The target is peptidase S14 from Microvirga.

Target sequence: MPTVQHIYCSAIISKKMCDALTSYVFSISAAKGGVDEFVVYLVTGGGNPSSGMELYNFFKARPERTTIYNMSSVDSAGVLFFLGFQTRYGVPASSFMVHQTKFSKAPLPEWYSYSDLKKSELELLAVDQKTHRVIASETASKAEAPLSVEDVETAATRTTIYFAEDALRHGFIEGIVTPTMPIQDVFYLTDQYLAGLPD

Starting minibinder sequence: GIEIIPIPDDDINPYSGKGLSLVVKIIDILYEEDIRDGREEDEIREVLIPTQGYSLRVIYIVRENIEDIMIKIIEEKVDN

Backbone model:
Amino acid sequence: MPTVQHIYCSAIISKKMCDALTSYVFSISAAKGGVDEFVVYLVTGGGNPSSGMELYNFFKARPERTTIYNMSSVDSAGVLFFLGFQTRYGVPASSFMVHQTKFSKAPLPEWYSYSDLKKSELELLAVDQKTHRVIASETASKAEAPLSVEDVETAATRTTIYFAEDALRHGFIEGIVTPTMPIQDVFYLTDQYLAGLPD
Amino acid sequence: GIEIIPIPDDDINPYSGKGLSLVVKIIDILYEEDIRDGREEDEIREVLIPTQGYSLRVIYIVRENIEDIMIKIIEEKVDN
Repeated sequence: MPTVQHIYCSAIISKKMCDALTSYVFSISAAKGGVDEFVVYLVTGGGNPSSGMELYNFFKARPERTTIYNMSSVDSAGVLFFLGFQTRYGVPASSFMVHQTKFSKAPLPEWYSYSDLKKSELELLAVDQKTHRVIASETASKAEAPLSVEDVETAATRTTIYFAEDALRHGFIEGIVTPTMPIQDVFYLTDQYLAGLPD
Repeated sequence: GIEIIPIPDDDINPYSGKGLSLVVKIIDILYEEDIRDGREEDEIREVLIPTQGYSLRVIYIVRENIEDIMIKIIEEKVDN
């Protein structure tokens, strides 16, 4: 009766990954005449913060029911993506990692003017501010021990890992649950799959 | 010569927004010193900012206008 689409996502958060996932959601909904629920199984070491924020906002805007499982590690920009889901679980052996946004260590150009450095500072602070606010606001309603924006900022500065029990306590997840995946009809979104797509 | 400026926050990553804020503050101070001391354009200054486990070497090229100051940031492992 209800149409449930399952997606196993094990990939770095990139613009290409973001485009592939959002395009798939639109195309599968059209192909099936609508989807009642999307269920995502996520493993990610993070990636592009703008793409993570885009995925957060994209899933927040979806009319379907959305459920996500942390299947191992959900790090950095992946935490933003994860928090866009209505129902959030983690498996017992799972973790989240929160840290500050950083710009590339490979400077381009090798030298920076003061003006360019100032611009980079402002951009990084803005990304972190948005990220910390999303984390605090989205975890608060599910948390036994809510994290304030300041708590999130401190955790990010130190680079903090939340194991499943801590993630539950702080509202990243609402349950520690091992899912039963369907045998078939799972879209497998991986770095290998993405490497096969045109740029 | 190399100038050493101690950092009170050991968790600052030099390529984060807070790390860049610290570097910008240091450059603001150096520029005020350049004006006060009458330093010449293209003079090179080096500043060492120690952190836990490494130091930031900031290479700074004196300019008449602050907007034109050029900076290179290099992470160096601390050896004792």

All structures and changes in binding described here are computed predictions, not laboratory measurements.

## Trial 1: Position 72

The starting design is the first parent, and the change is asparagine in place of its Lys72, a third-strand residue that touches target Trp111 and forms a salt bridge with target Glu110. Once asparagine is introduced, predicted binding is neither tighter nor weaker. Asn72 touches both residues without the salt bridge, which appears dispensable.

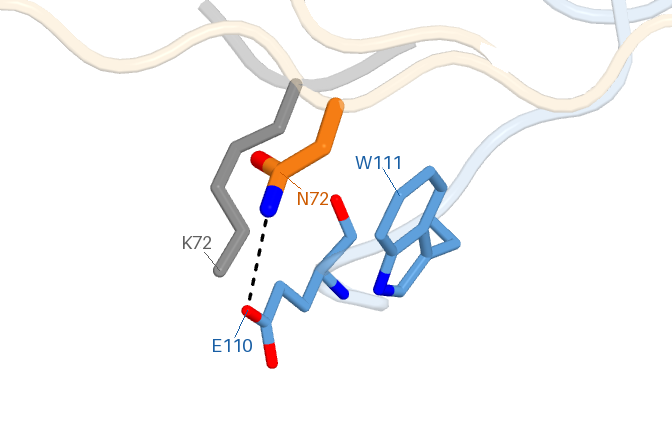
Asparagine (orange) replaces binder Lys72 (gray) beside target Glu110 and Trp111 (blue). In every panel, a dashed line is a polar contact in that particular model; a bond that most other predictions lack is treated as absent in the text.

## Trial 2: Position 72

Arginine in place of binder Lys72 keeps the positive charge that faced target Glu110. The variant is predicted to preserve affinity. Arg72 contacts only target Trp111, again suggesting that the charge pair adds little.

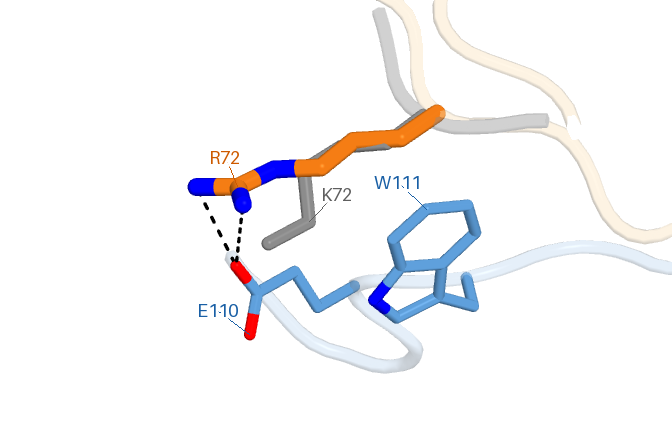
Arginine replaces binder Lys72 near target Glu110 and Trp111.

## Trial 3: Position 72

Serine in place of binder Lys72 shortens the same side chain considerably. Against the parent, it is predicted to leave binding essentially unchanged. Ser72 hydrogen-bonds to the backbone of target Glu110 and still touches Trp111. The position seems tolerant, and lysine stays.

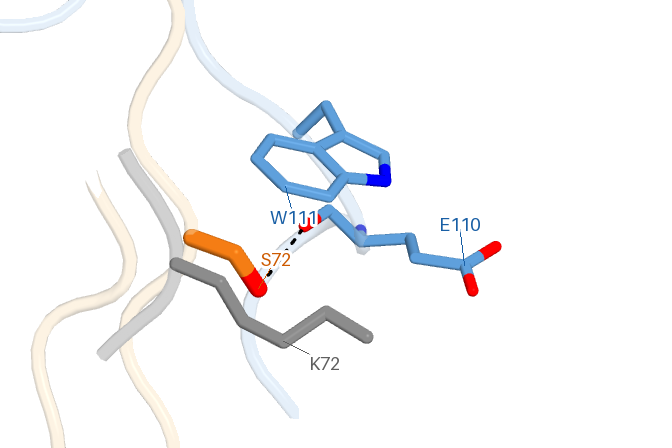
Serine replaces binder Lys72 near target Glu110 and Trp111.

## Trial 4: Position 15

Next comes tryptophan in place of Tyr15, a binder loop residue that rests against target Phe103 and shares a backbone hydrogen bond with it. The binder is now predicted to bind more readily. Trp15 keeps these interactions and reaches target Leu108, so its larger ring probably buries more nonpolar surface. This variant becomes the parent.

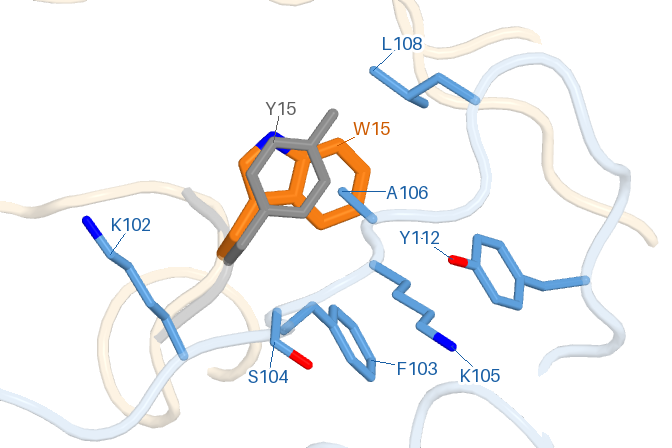
Tryptophan replaces binder Tyr15 near target Phe103, Lys105, Leu108 and Tyr112.

## Trial 5: Position 24

Tyrosine in place of Val24 alters the binder's first helix where it meets target Tyr114 and Leu117. For this variant, we would expect weaker binding than the parent's. Tyr24 adds hydrogen bonds to the target backbone at Tyr114 and Lys118, but binder Ser21 loses its packing against target Glu121. The rigid ring may shift the helix, and valine stays.

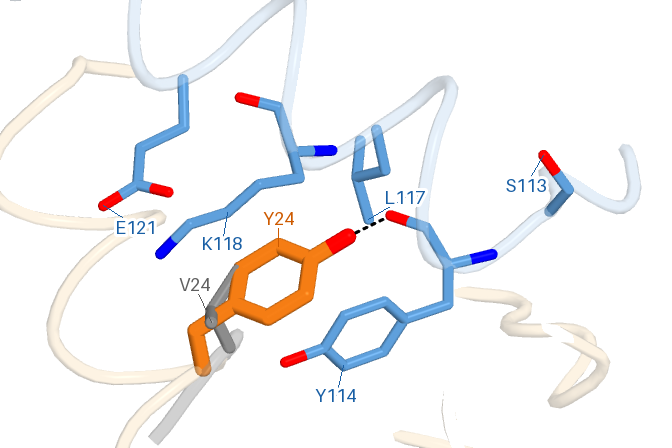
Tyrosine replaces binder Val24 near target Tyr114, Leu117 and Lys118.

## Trial 6: Positions 67 and 73

The binder receives methionine in place of Glu67, in a loop grazing target Ser113, Tyr114 and Ser115, and leucine in place of Ile73, a third-strand residue grazing target Leu117. Once both are introduced, predicted binding is about as tight as before. Met67 lies against target Tyr114 and Ser115, and Leu73 against target Tyr112. These contacts bring no evident net gain, and neither change is kept.

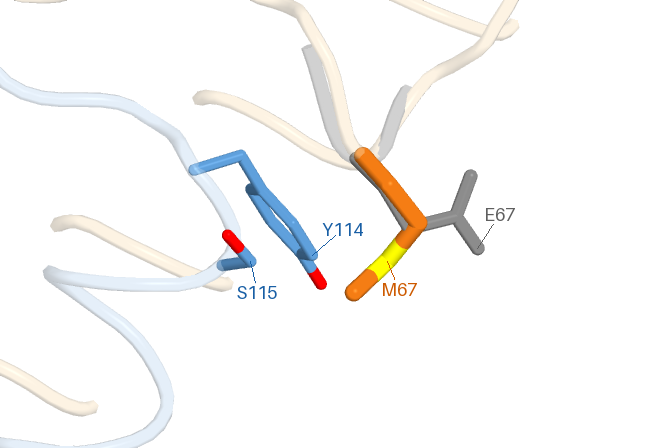
Methionine replaces binder Glu67 near target Tyr114 and Ser115.

## Trial 7: Positions 59 and 66

Tyrosine in place of Ile59, on the binder's second strand against target Trp111, is paired with histidine in place of Ile66, in a binder loop against target Tyr114. The variant is predicted to enhance affinity and becomes the parent. Each new ring keeps its predecessor's partner. Aromatic packing may help, but the contacts do not explain the gain, and this trial cannot apportion it.

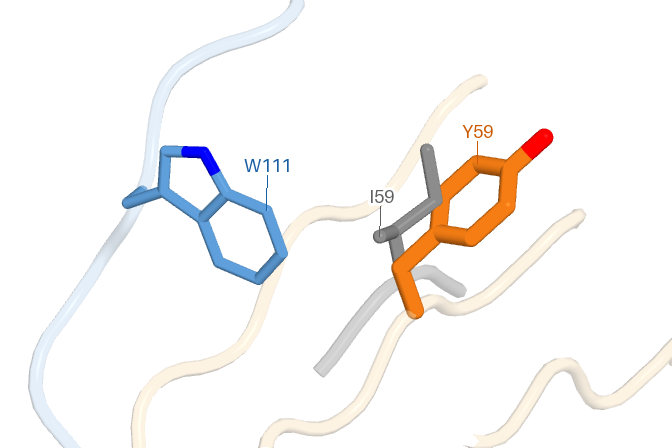
Tyrosine replaces binder Ile59 beside target Trp111.

## Trial 8: Position 71

Glutamine in place of Ile71 alters the binder's third strand where it hydrogen-bonds, backbone to backbone, with target Tyr112 and packs against Tyr114 and Leu117. Compared with the parent, this is predicted to be a far poorer binder. No reliable bound structure emerges. A polar amide probably suits this hydrophobic patch badly, and isoleucine stays.

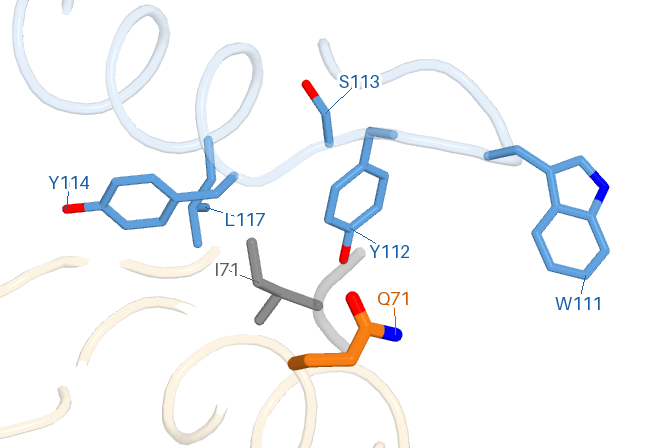
Glutamine replaces binder Ile71, shown with target Tyr112, Tyr114 and Leu117.

## Trial 9: Position 20

Serine in place of Leu20 shrinks a side chain that reaches from the binder's first helix to target Leu117, Ser120, Glu121 and Leu124. The binder is now expected to bind far less readily, so the change is dropped. Its placement on the target becomes uncertain, plausibly because serine is too small and polar to cover this helical surface.

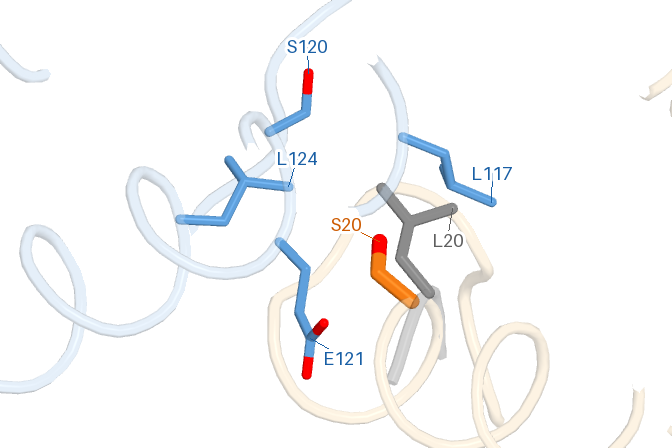
Serine replaces binder Leu20, shown with target Leu117, Ser120, Glu121 and Leu124.

## Trial 10: Position 27

Tyrosine in place of Ile27 enlarges a residue of the same binder helix that touches target Tyr114. Here we would expect binding to be far weaker than the parent's. The complex cannot be modelled with confidence. Several binder residues already surround Tyr114, perhaps leaving no room for another ring, and isoleucine stays.

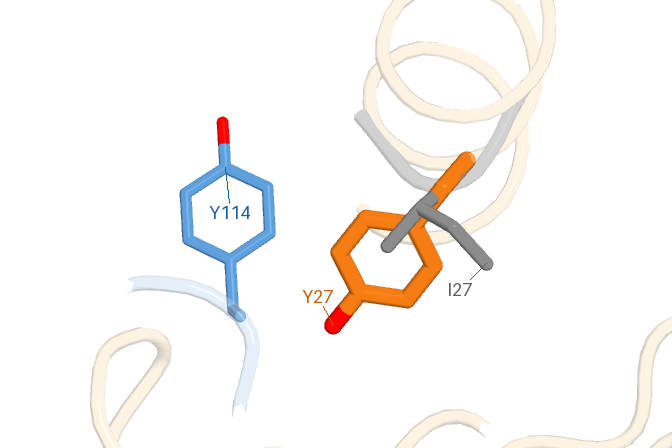
Tyrosine replaces binder Ile27, shown with target Tyr114.

## Trial 11: Position 21

Asparagine in place of Ser21 alters a binder helix residue that touches and hydrogen-bonds to target Glu121. Once it is introduced, modelled binding is neither tighter nor weaker. Asn21 preserves these interactions, suggesting that either small hydrogen-bond donor serves. Elsewhere, binder Ile44 meets target Trp111, and binder Ile73 trades target Leu117 for Leu108. The parent is retained.

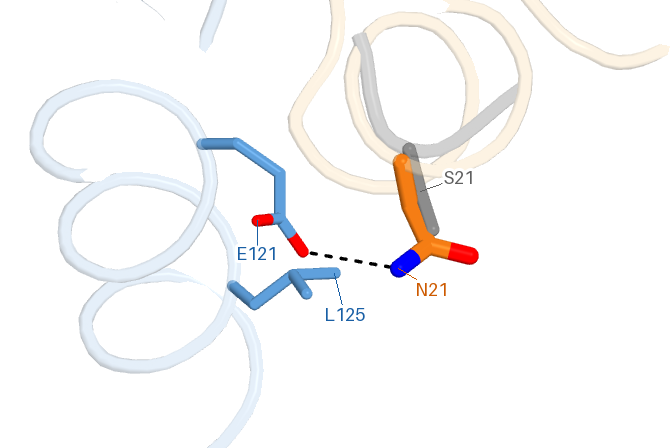
Asparagine replaces binder Ser21 near target Glu121 and Leu125.

## Trial 12: Position 20

Glutamate in place of binder Leu20 puts a charge where leucine meets target Leu117, Ser120, Glu121 and Leu124. The variant is predicted to lower affinity sharply and is set aside. It yields no dependable bound arrangement. Repulsion from target Glu121 may contribute, but lost hydrophobic packing would explain both this result and that of serine.

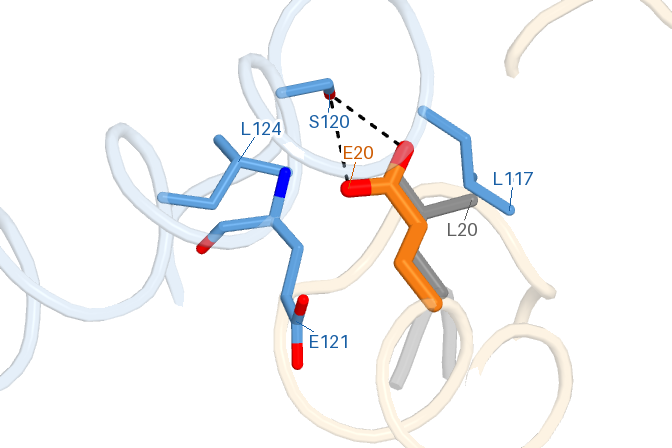
Glutamate replaces binder Leu20, shown with target Leu117, Glu121 and Leu124.

## Trial 13: Position 71

Tyrosine in place of binder Ile71 presents a ring where isoleucine meets target Tyr114 and Leu117. Against the parent, it is predicted to make a far poorer binder. Tyr71 keeps those contacts and the backbone bond to target Tyr112, but binder Asp28 and Ile73 lose their packing against target Tyr114 and Leu117, respectively. Like glutamine, tyrosine probably cannot reproduce the compact nonpolar fit of isoleucine, which stays.

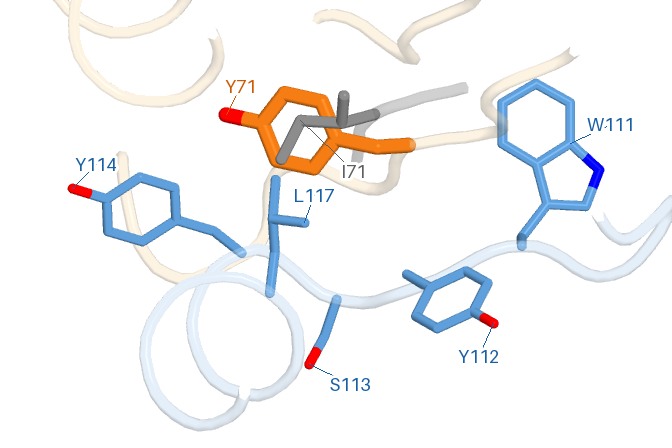
Tyrosine replaces binder Ile71 near target Tyr112, Tyr114 and Leu117.

## Trial 14: Position 24

Leucine in place of binder Val24 lengthens a side chain that, in this parent, touches target Tyr114, Leu117 and Lys118. The binder is now predicted to bind more readily and becomes the parent. Leu24 also reaches target Glu121. Binder Trp15 gains target Tyr112 and binder Glu67 forms a backbone hydrogen bond with target Ser115, although binder Leu20 and Ile73 lose target Leu117. Leucine favors helices and may fill this space better than valine without tyrosine's bulk.

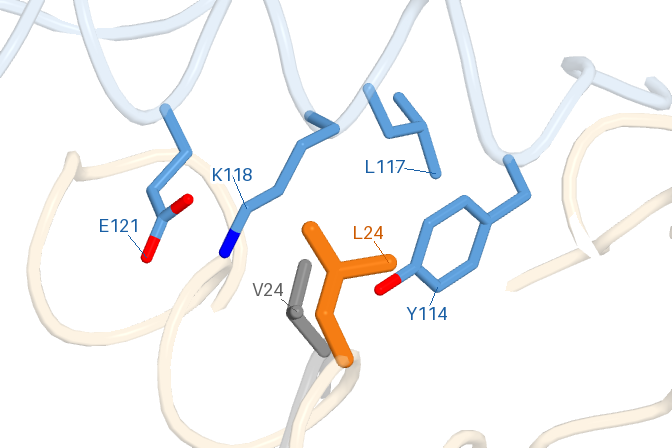
Leucine replaces binder Val24 near target Tyr114, Leu117, Lys118 and Glu121.

## Trial 15: Position 17

Isoleucine in place of Gly17 adds a side chain where the start of the binder's first helix skims target Thr101, Glu121, Leu124 and Leu125. For this variant, we would expect far weaker binding than the parent's. Ile17 contacts target Leu124, Leu125 and Asp128, but binder Asn13, Trp15 and Ser16 lose target Lys102, Lys105 and Gln100, respectively. The added bulk probably displaces the adjoining loop, and glycine stays.

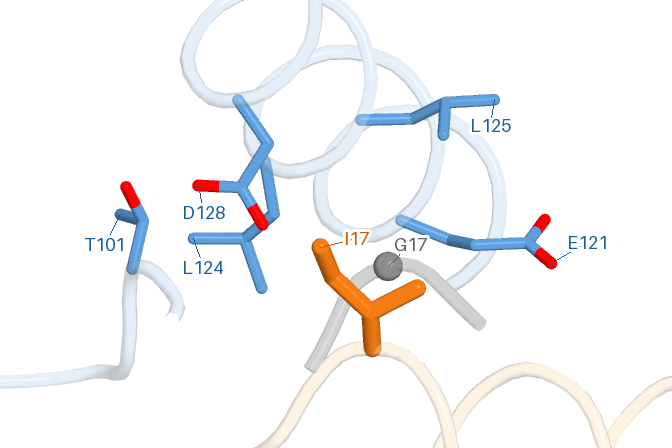
Isoleucine replaces binder Gly17 near target Leu124, Leu125 and Asp128.

## Trial 16: Position 59

Isoleucine in place of binder Tyr59 restores the starting residue against target Trp111. Once it is reintroduced, predicted binding is about the same. Ile59 keeps that contact, and the result suggests that binder His66 supplied most of the gain in trial 7. The parent retains tyrosine.

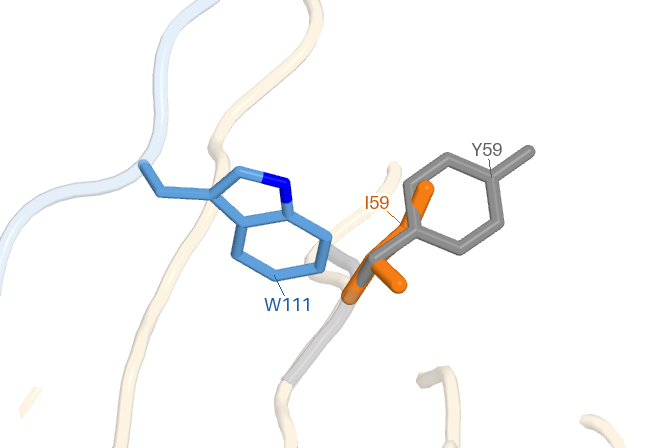
Isoleucine replaces binder Tyr59 beside target Trp111.

## Trial 17: Position 16

Threonine in place of Ser16 adds a methyl group to a binder loop residue touching target Gln100. The variant is predicted to preserve affinity. Thr16 keeps the contact, as might be expected of so similar a residue, while binder Leu20 regains target Leu117 and binder Asn13 loses target Lys102. Serine stays.

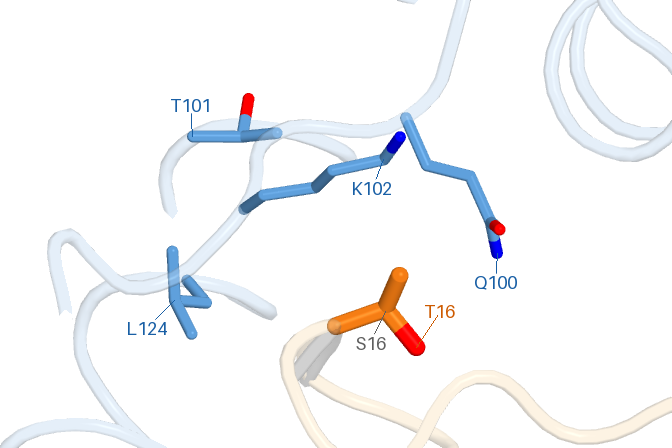
Threonine replaces binder Ser16 near target Gln100 and Lys102.

## What the target wants

The best design is the variant from trial 14, carrying Trp15, Leu24, Tyr59 and His66. It is predicted to bind far better than the start, with a confidently modelled interface.

Final sequence: GIEIIPIPDDDINPWSGKGLSLVLKIIDILYEEDIRDGREEDEIREVLIPTQGYSLRVYYIVRENHEDIMIKIIEEKVDN

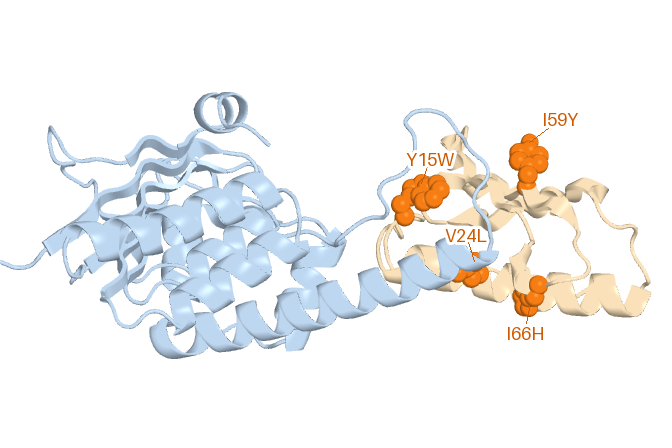
The final complex shows the target in pale blue and the binder in pale orange, with side chains that differ from the start as orange spheres.

The predictions favor a binder that pairs its backbone with the target's, through binder Ile71 to target Tyr112 and binder Ile69 to target Tyr114, and covers the target helix from Tyr114 to Leu124 with aliphatic side chains. Binder Leu20, Ile27 and Ile71 appear to carry this interface, and leucine is the best residue tried at position 24. Around them, the predictions favor tryptophan at binder position 15 against target Phe103, probably histidine at 66 against target Tyr114, and glycine at 17. Serine or asparagine at 21 can hydrogen-bond to target Glu121, and positions 16, 59 and 72 tolerate the alternatives tried.

The predictions disfavor polar or charged replacements for binder Leu20, glutamine at 71, bulk at 17, and tyrosine at 24, 27 or 71. A larger side chain can gain contacts of its own while costing its neighbors theirs, so it should be judged by its effect on the whole interface.